# Reshaping a Minibinder for a Bacterial ABM Domain

A phenylalanine on one of the target's helices sits amid the binding site, among leucines, alanines and neighboring loops. The target is a bacterial ABM domain-containing protein, and the binder is a three-helix protein of 90 residues.

Target sequence: MGRPLSFTVRRHPTRCARLEVNVISRQWRGLARPDQAQNYVKHLRTETFPALRTLPGFVSASILSRRLGNGIEFLIVTQWDSLEAIARFAGADLEAAVVPPESAAMMIEYDRRVRHFEVIE

Starting binder: MSKKEEFEKEFQEFLKELKKGMGEEWNPEYDKVFEKHKVLFKMMFSFYKELKESGEDDLAQQLAENIAEQAHILQEIDKRKEKEKGNGNQ

Predicted complex (target, then binder):
């Protein structure tokens, strides 16, 4: 039986001691069905990326792809100005992927975890 | 009921619970914010559901609070953009 939502204003009153100056690259991988690959790109361009651009601290997004086995492998690279900005979107477990059902339905398989990198250049 | 219709019903119920939980912090304009930015909020809500289904209630609660904070942030951004348009060139 699920708990009702309750609200206390949860701020993160103590930041990690280090202020991030570098852009953070958040990378997600999925293997799309070939007949869904174009639809997936359209969905990213017209729905997902415009939504992400409304988030404070979002910098940019890139779609990379290659043929792989029986599908089209996508690497979705988003860039952010801080880990805090990412956490506001993805929650406290930063490495958990955010994969809506519509996107998941287009995939043969996909990562449930993401990777974060500091952008050096 | 289809899975799509069930998801939409669940999302609307979640928004009602957010309003109830926020009490005096609820801004009537948040209904417009949730509609204008529904792709974002549905993405965040879909993950909230996964956390709840996995028994991660504390993480789900934190995400729900982030959703509420994001609505406030977007309402303020949207309000400032409307003010800047009304004042001419930006």
């Amino acid at each position: 039986m699920g708990r009702p939502l309750s609200f206390t204003v949860r701020r993160h009153p103590t930041r990690c001691a280090r202020l991030e100056v570098n852009v953070i690259s958040r990378q997600w991988r999925g293997l799309a069905r070939p007949d869904q690959a174009q639809n997936y790109v359209k969905h990213l361009r017209t729905e997902t990326f415009p939504a992400l651009r409304t988030l404070p601290g979002f910098v940019s997004a890139s779609i990379l792809s290659r043929r792989l086995g029986n599908g089209i492998e996508f690497l979705i690279v988003t860039q952010w100005d801080s880990l805090e900005a990412i956490a506001r979107f993805a929650g406290a477990d930063l490495e958990a992927a955010v994969v809506p059902p519509e996107s998941a339905a287009m995939m043969i398989e996909y990562d449930r975890r993401v990777r974060h990198f500091e952008v050096i250049e | 009921m289809s899975k799509k219709e069930e998801f939409e019903k669940e999302f609307q119920e979640f928004l009602k619970e957010l309003k109830k939980g926020m009490g005096e912090e609820w801004n009537p304009e948040y209904d417009k914010v949730f509609e204008k930015h529904k792709v974002l909020f549905k993405m965040m809500f879909s993950f909230y559901k996964e956390l709840k289904e996995s028994g991660e209630d504390d993480l789900a609660q934190q995400l729900a609070e982030n959703i509420a904070e994001q609505a406030h942030i977007l309402q303020e951004i949207d309000k400032r953009k409307e003010k800047e348009k009304g004042n001419g060139n930006q």

All structures and outcomes here are computed predictions, untested by experiment. Each trial alters the parent, meaning the best design so far. Residues belong to the binder unless marked as the target's.

## Trial 1: L40→F and E65→D

What is the verdict on L40→F with E65→D?

Result: Strongly detrimental, by prediction. In the parent, L40 rests against target L55 and F89, while E65 touches target F7 and forms a salt bridge with target R10. The variant has no reliable placement. A bulky ring or a shorter acid could be responsible, and neither is kept.

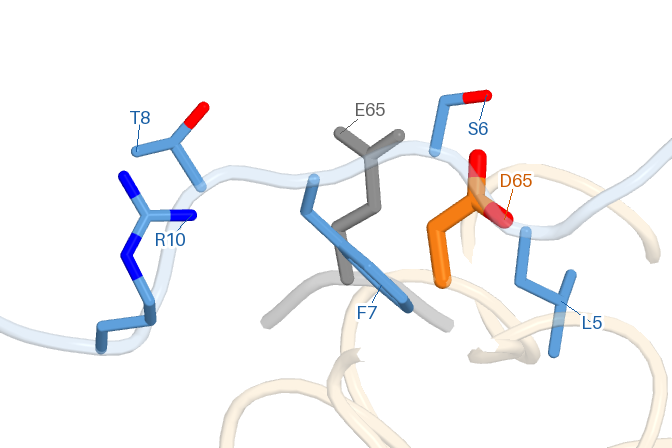
E65→D near target L5, F7 and R10, with the old side chain gray, the new one orange and target residues blue. In every panel, a dashed line is a polar contact in that particular model; the text follows the consensus of the predictions, so the two can differ.

## Trial 2: Q62→N

Does the binder attach better after Q62→N?

Result: Yes, it is predicted to attach far better. On helix 3, Q62 lies against target R10, whereas N62 hydrogen-bonds to the backbone of target A92. S46 also gains contact with target P101. The shorter amide may suit the distance to that backbone. This variant becomes the parent.

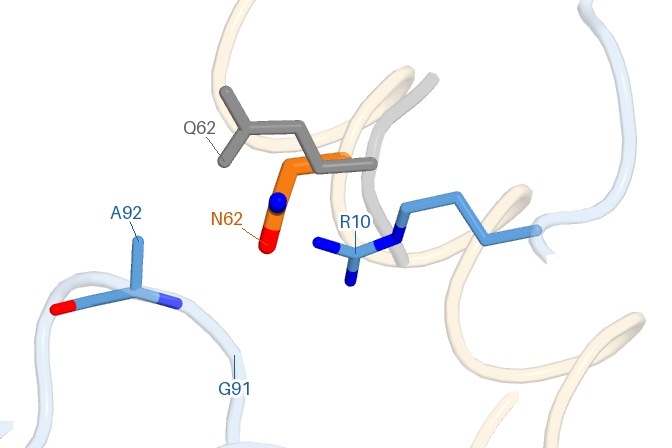
Q62→N with target R10, G91 and A92.

## Trial 3: L40→E and I73→T

Will the target be bound less tightly after L40→E and I73→T?

Result: Yes, far less tightly in the prediction, with no dependable binding arrangement. The parent, which stays, sets L40 against target L55 and F89, and I73 against target P56. Burying a charge at position 40 is probably costly, though threonine may share the blame.

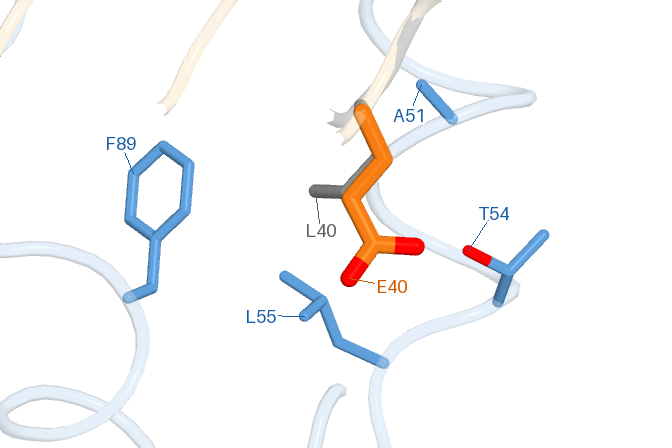
L40→E overlaid on the parent's pose, beside target A51, T54, L55 and F89.

## Trial 4: G21→A

What is the verdict on G21→A?

Result: Neutral, as modelled. G21 on helix 1 only grazes target L5 and F7, and alanine's methyl group reaches both. The added contact brings no clear benefit, so the parent stands.

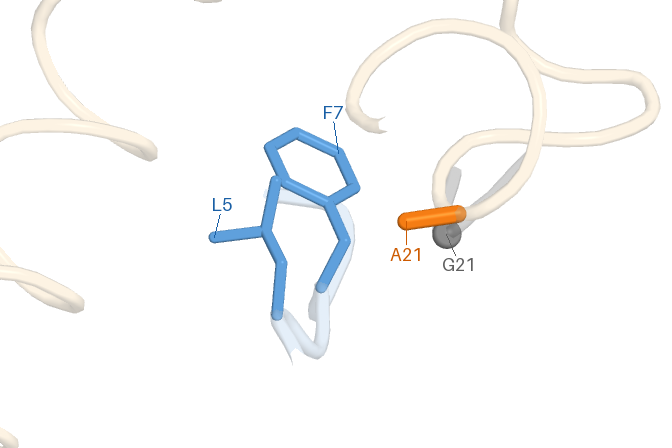
G21→A beside target L5 and F7.

## Trial 5: F47→V and L63→Q

Can you say whether F47→V with L63→Q improves attachment?

Result: Yes, predicted attachment improves. V47 keeps phenylalanine's contact with target V98 and trades target A96 for A90. L63 merely brushes the target, but Q63 hydrogen-bonds to the backbone of target F89, which a leucine side chain cannot do. Their contributions cannot be separated, and both carry forward.

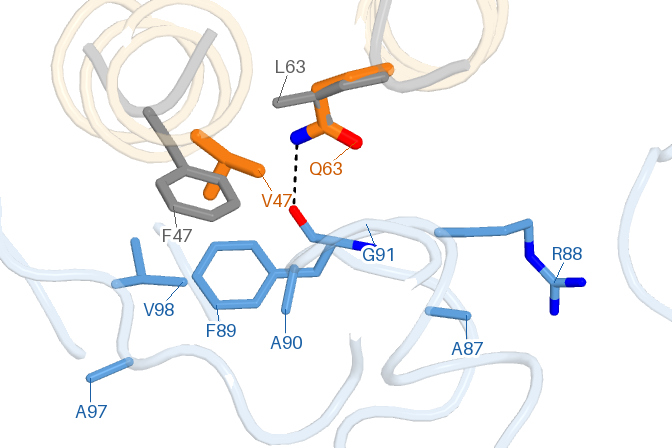
F47→V and L63→Q with target F89, A90, G91 and V98.

## Trial 6: K4→E

Will K4→E loosen the hold on the target?

Result: No, the modelled hold is about equally tight. K4 on helix 1 forms a salt bridge with target E102, and E4 touches that residue without the charge pairing. The bridge apparently contributes little. The parent is unchanged.

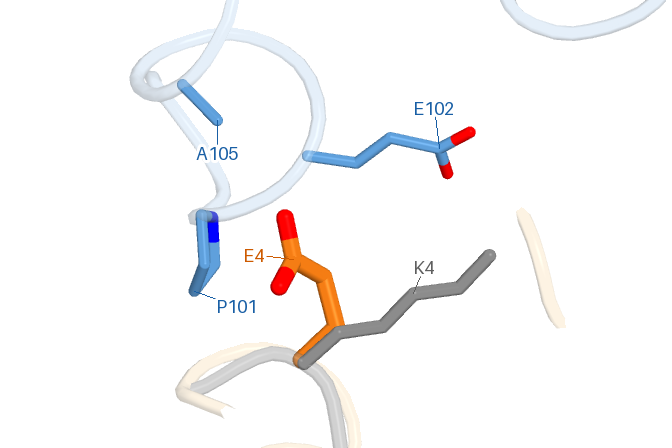
K4→E near target P101, E102 and A105.

## Trial 7: L18→F, E25→N and N66→D

What is the verdict on L18→F, E25→N and N66→D?

Result: Predicted to be highly detrimental, and not kept. L18 touches target L5 and F7, but F18 reaches only the latter. D66 exchanges asparagine's hydrogen bond to the target A87 backbone for one to target H12. Either change could matter, while loop position 25 has no lasting contact in either form.

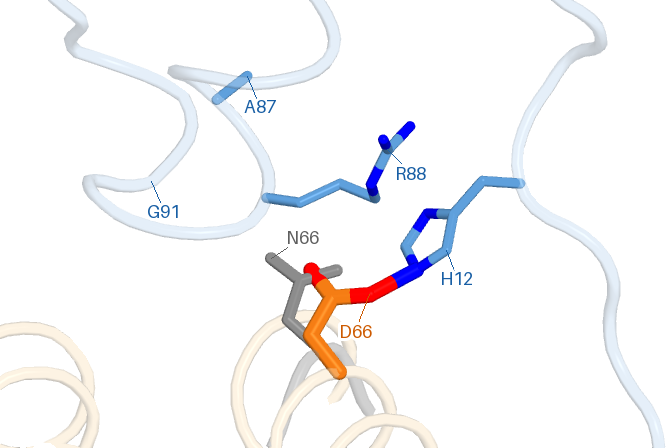
N66→D with target H12, A87 and R88.

## Trial 8: Q70→L and L74→S

Does the binder attach better after Q70→L and L74→S?

Result: No, it is expected to attach about as before. L70 still meets target L55 but loses the hydrogen bond to the target T54 backbone, and S74 lets go of that threonine. These contacts seem dispensable, or are offset as S46 meets target P100. The parent remains.

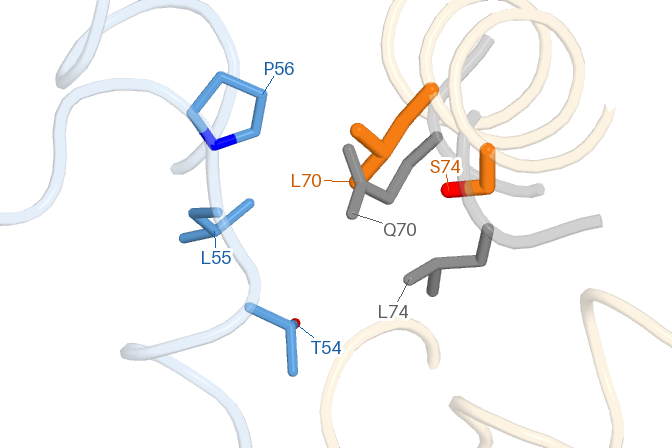
Q70→L and L74→S beside target T54, L55 and P56.

## Trial 9: F14→E, E25→R and Q61→N

Will the target be bound less tightly after F14→E, E25→R and Q61→N?

Result: Yes, predicted binding is much weaker, and no trustworthy complex emerges. In the retained parent, F14 covers target L5, Q61 hydrogen-bonds to the target S6 backbone, and E25 has no stable partner. A charge beside leucine or a shortened amide could disturb the grip on this loop.

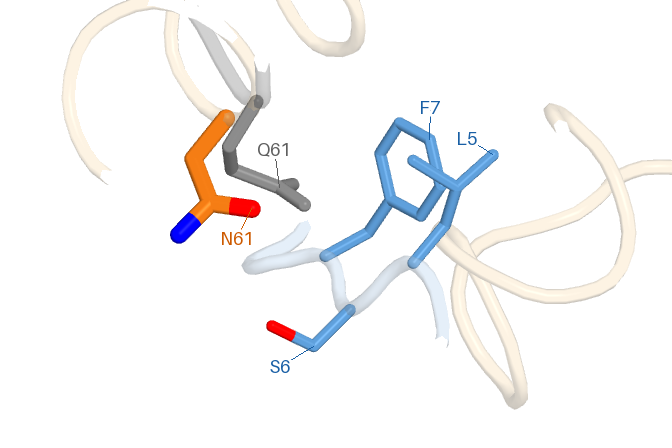
Q61→N overlaid on the parent's pose, near target L5, S6 and F7.

## Trial 10: E24→D

What is the verdict on E24→D?

Result: Neutral in the prediction. Neither acid engages the target consistently from this loop, so shortening the side chain plausibly changes little. E24 stays.

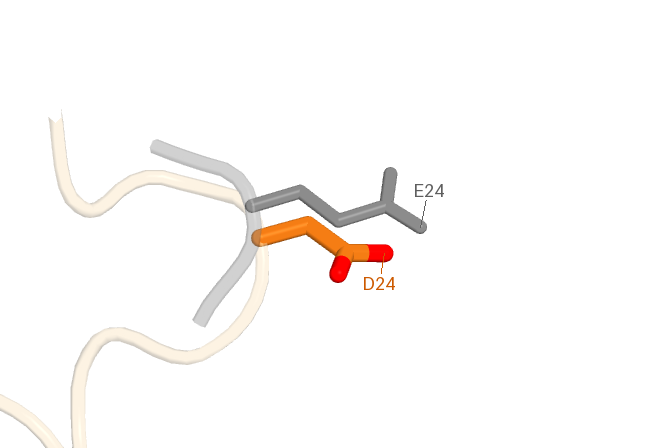
E24→D, with no target residue close enough to draw.

## Trial 11: V39→R and Q70→W

Do V39→R and Q70→W make the binder attach better?

Result: No, it is predicted to attach far less well. R39 keeps valine's contacts with target E47 and A51, adding a hydrogen bond to target T48 and a salt bridge to target E102. W70 spreads over target L55, P56 and R88, its backbone hydrogen bond moving from target T54 to R88. These gains do not explain the decline, although M43 leaving target L52 hints at disturbed packing. Both substitutions are dropped.

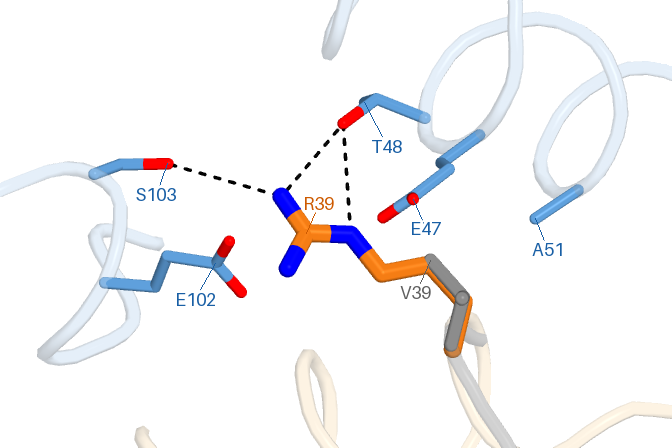
V39→R with target E47, T48, A51 and E102.

## Trial 12: F14→D

Will the target be held less tightly after F14→D?

Result: Yes, far less tightly as modelled, and the binder's placement becomes uncertain. This lone substitution replaces the ring lying against target L5 with a short acid. F14, which is retained, probably supplies important nonpolar packing, perhaps within the binder's own fold as well.

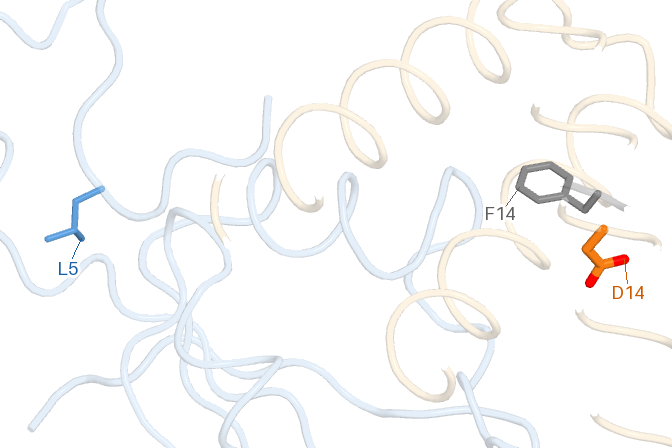
F14→D beside target L5.

## Trial 13: N62→L, Q63→I and E65→D

What is the verdict on N62→L, Q63→I and E65→D?

Result: Detrimental, by prediction. L62 loses a faint contact with target A92, I63 touches target G91 instead of bonding to the target F89 backbone, and D65 no longer rests on target F7. A new salt bridge from E69 to target R88 apparently cannot compensate. The parent stands.

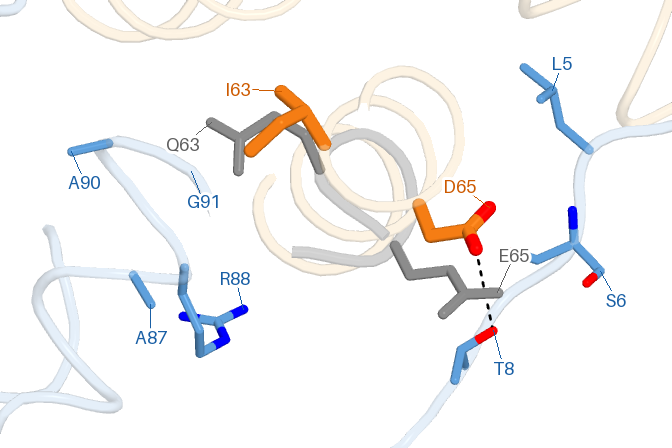
Q63→I and E65→D with target S6, T8, A90 and G91.

## Trial 14: V39→L and N66→M

Can you say whether attachment improves after V39→L and N66→M?

Result: No, predicted attachment is much poorer. L39 keeps target E47 but loses target A51, and methionine cannot reproduce the N66 hydrogen bond to the target A87 backbone. L40 and Q63 also lose their contacts with target F89, suggesting a wider shift. Neither substitution is kept.

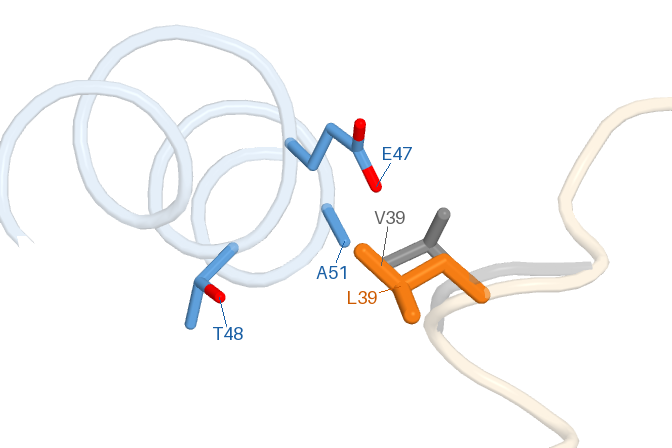
V39→L near target E47, T48 and A51.

## Trial 15: L40→S, A68→I and E69→S

Will binding be looser after L40→S, A68→I and E69→S?

Result: Yes, it is expected to be looser. S40 still touches target A51 and L55 but falls short of target F89. I68 sits more firmly on target F7, while S69 gives up a glancing contact with target P13. Lost packing at position 40 may outweigh the gains. The parent remains.

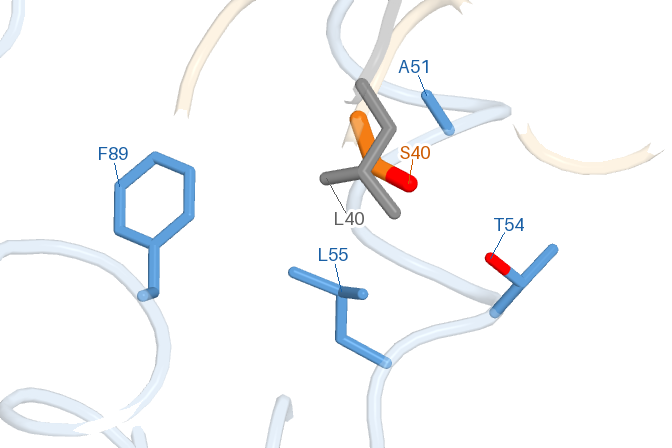
L40→S with target A51, L55 and F89.

## Trial 16: V47→M, Y48→K and L74→K

What is the verdict on V47→M, Y48→K and L74→K?

Result: Severely detrimental as computed, with no convincing fit. In the parent, which stays, V47 meets target A90 and V98, Y48 meets target L5, and L74 meets target T54. Since trial 8 tolerates losing L74, the charge beside target L5 is a plausible but unproven cause.

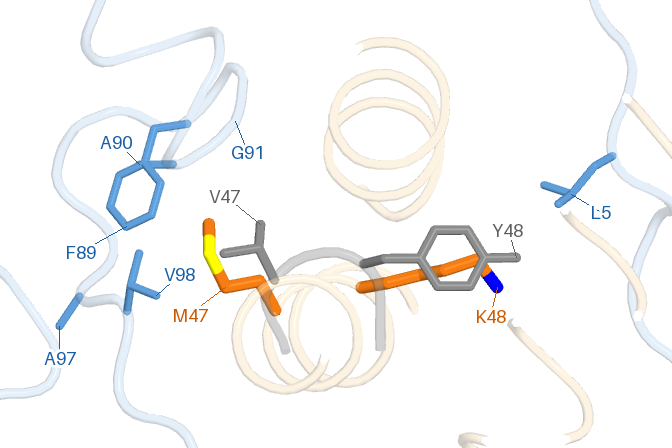
V47→M and Y48→K overlaid on the parent's pose, near target L5, A90 and V98.

## Trial 17: G21→I and M44→Y

Does the binder attach better after G21→I and M44→Y?

Result: No, modelled attachment is far worse, and the variant cannot be placed reliably. G21 lies close to target L5 and F7, and M44 presses against target F89. Either larger replacement might crowd the interface, with tyrosine also lacking methionine's flexibility. Both are discarded.

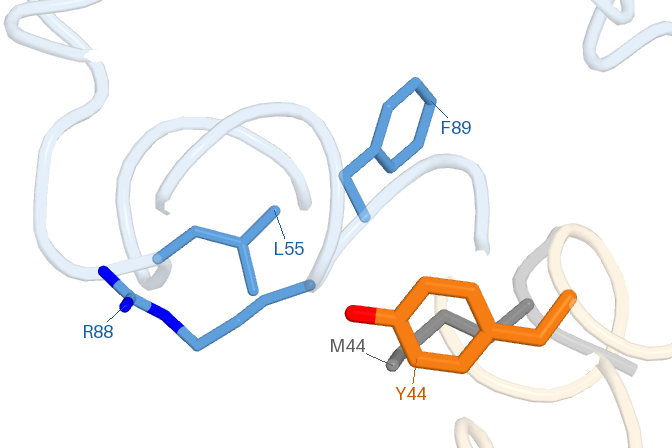
M44→Y beside target L55, R88 and F89.

## Trial 18: G21→A, V47→R and Q70→T

Will the target be bound less tightly after G21→A, V47→R and Q70→T?

Result: No, more tightly, by prediction. A21 settles against target L5 and F7. R47 gives up valine's packing and only skims target A90, D93, A96 and A97, while T70 loses the bond to the target T54 backbone. Elsewhere, H37 meets target T54, S46 meets target P100, and K52 hydrogen-bonds to the target R3 backbone. Since G21→A alone is neutral in trial 4, the gain may reflect a broader resettling. All three carry forward.

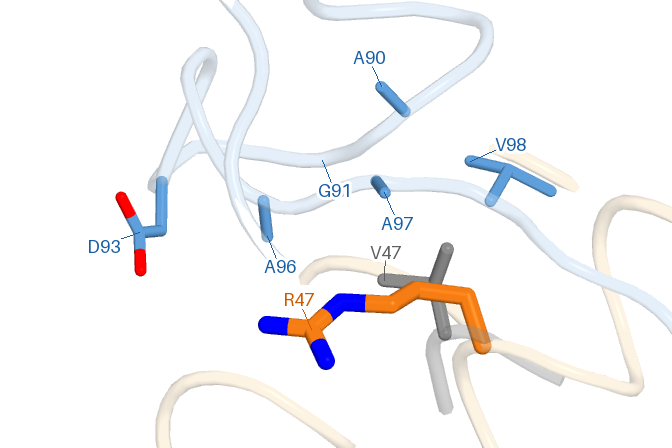
V47→R with target A90, D93, A96, A97 and V98.

## Trial 19: A21→Y and H37→S

What is the verdict on A21→Y with H37→S?

Result: Neutral, as predicted. Position 21 loses target L5 and F7, and position 37 loses target T54. L18, Y48 and K52 also shed contacts with the target's N-terminal loop. The contacts do not explain why this costs so little. The parent is retained.

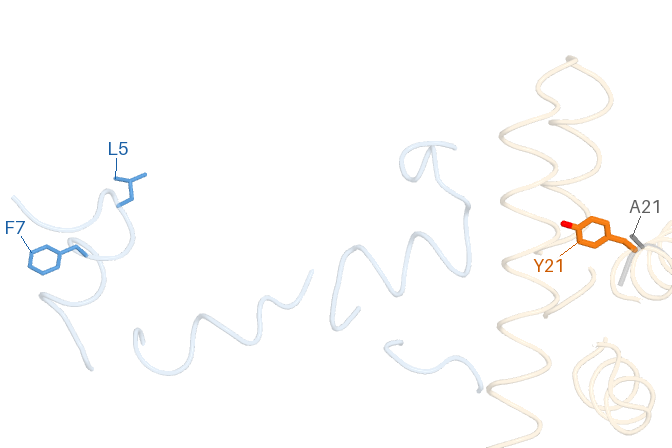
A21→Y near target L5 and F7.

## The final design

The best design comes from trial 18 and is predicted to bind far better than the start. It carries G21→A, F47→R (by way of valine), Q62→N, L63→Q and Q70→T.

Final binder: MSKKEEFEKEFQEFLKELKKAMGEEWNPEYDKVFEKHKVLFKMMFSRYKELKESGEDDLAQNQAENIAETAHILQEIDKRKEKEKGNGNQ

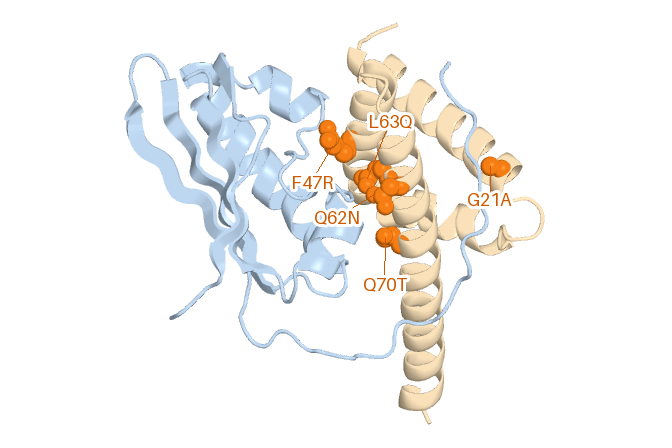
The final complex, with the target pale blue, the binder pale orange and side chains that differ from the start as orange spheres.

## What this target wants

The predictions favor nonpolar cover for two patches. Target L5 and F7 are enclosed by binder F14, L18, M22 and Y48, with the clearest evidence for keeping F14. Target F89, A51 and L55 suit the aliphatic and flexible side chains of V39, L40, M43 and M44.

Around these patches, the predictions favor neutral amides on helix 3. Q61, N62, Q63 and N66 hydrogen-bond to the target backbone at S6, A92, F89 and A87, respectively, though only N62 shows its benefit in isolation. Positions 4, 24, 70 and 74 tolerate at least some change.

The modelled outcomes argue against acids at positions 14 and 40, lysine at 48, extra bulk at 39, 40 and 44, and removing the backbone-binding amides. Most of these warnings rest on combined substitutions. Added contacts, even salt bridges, do not by themselves ensure better predicted binding.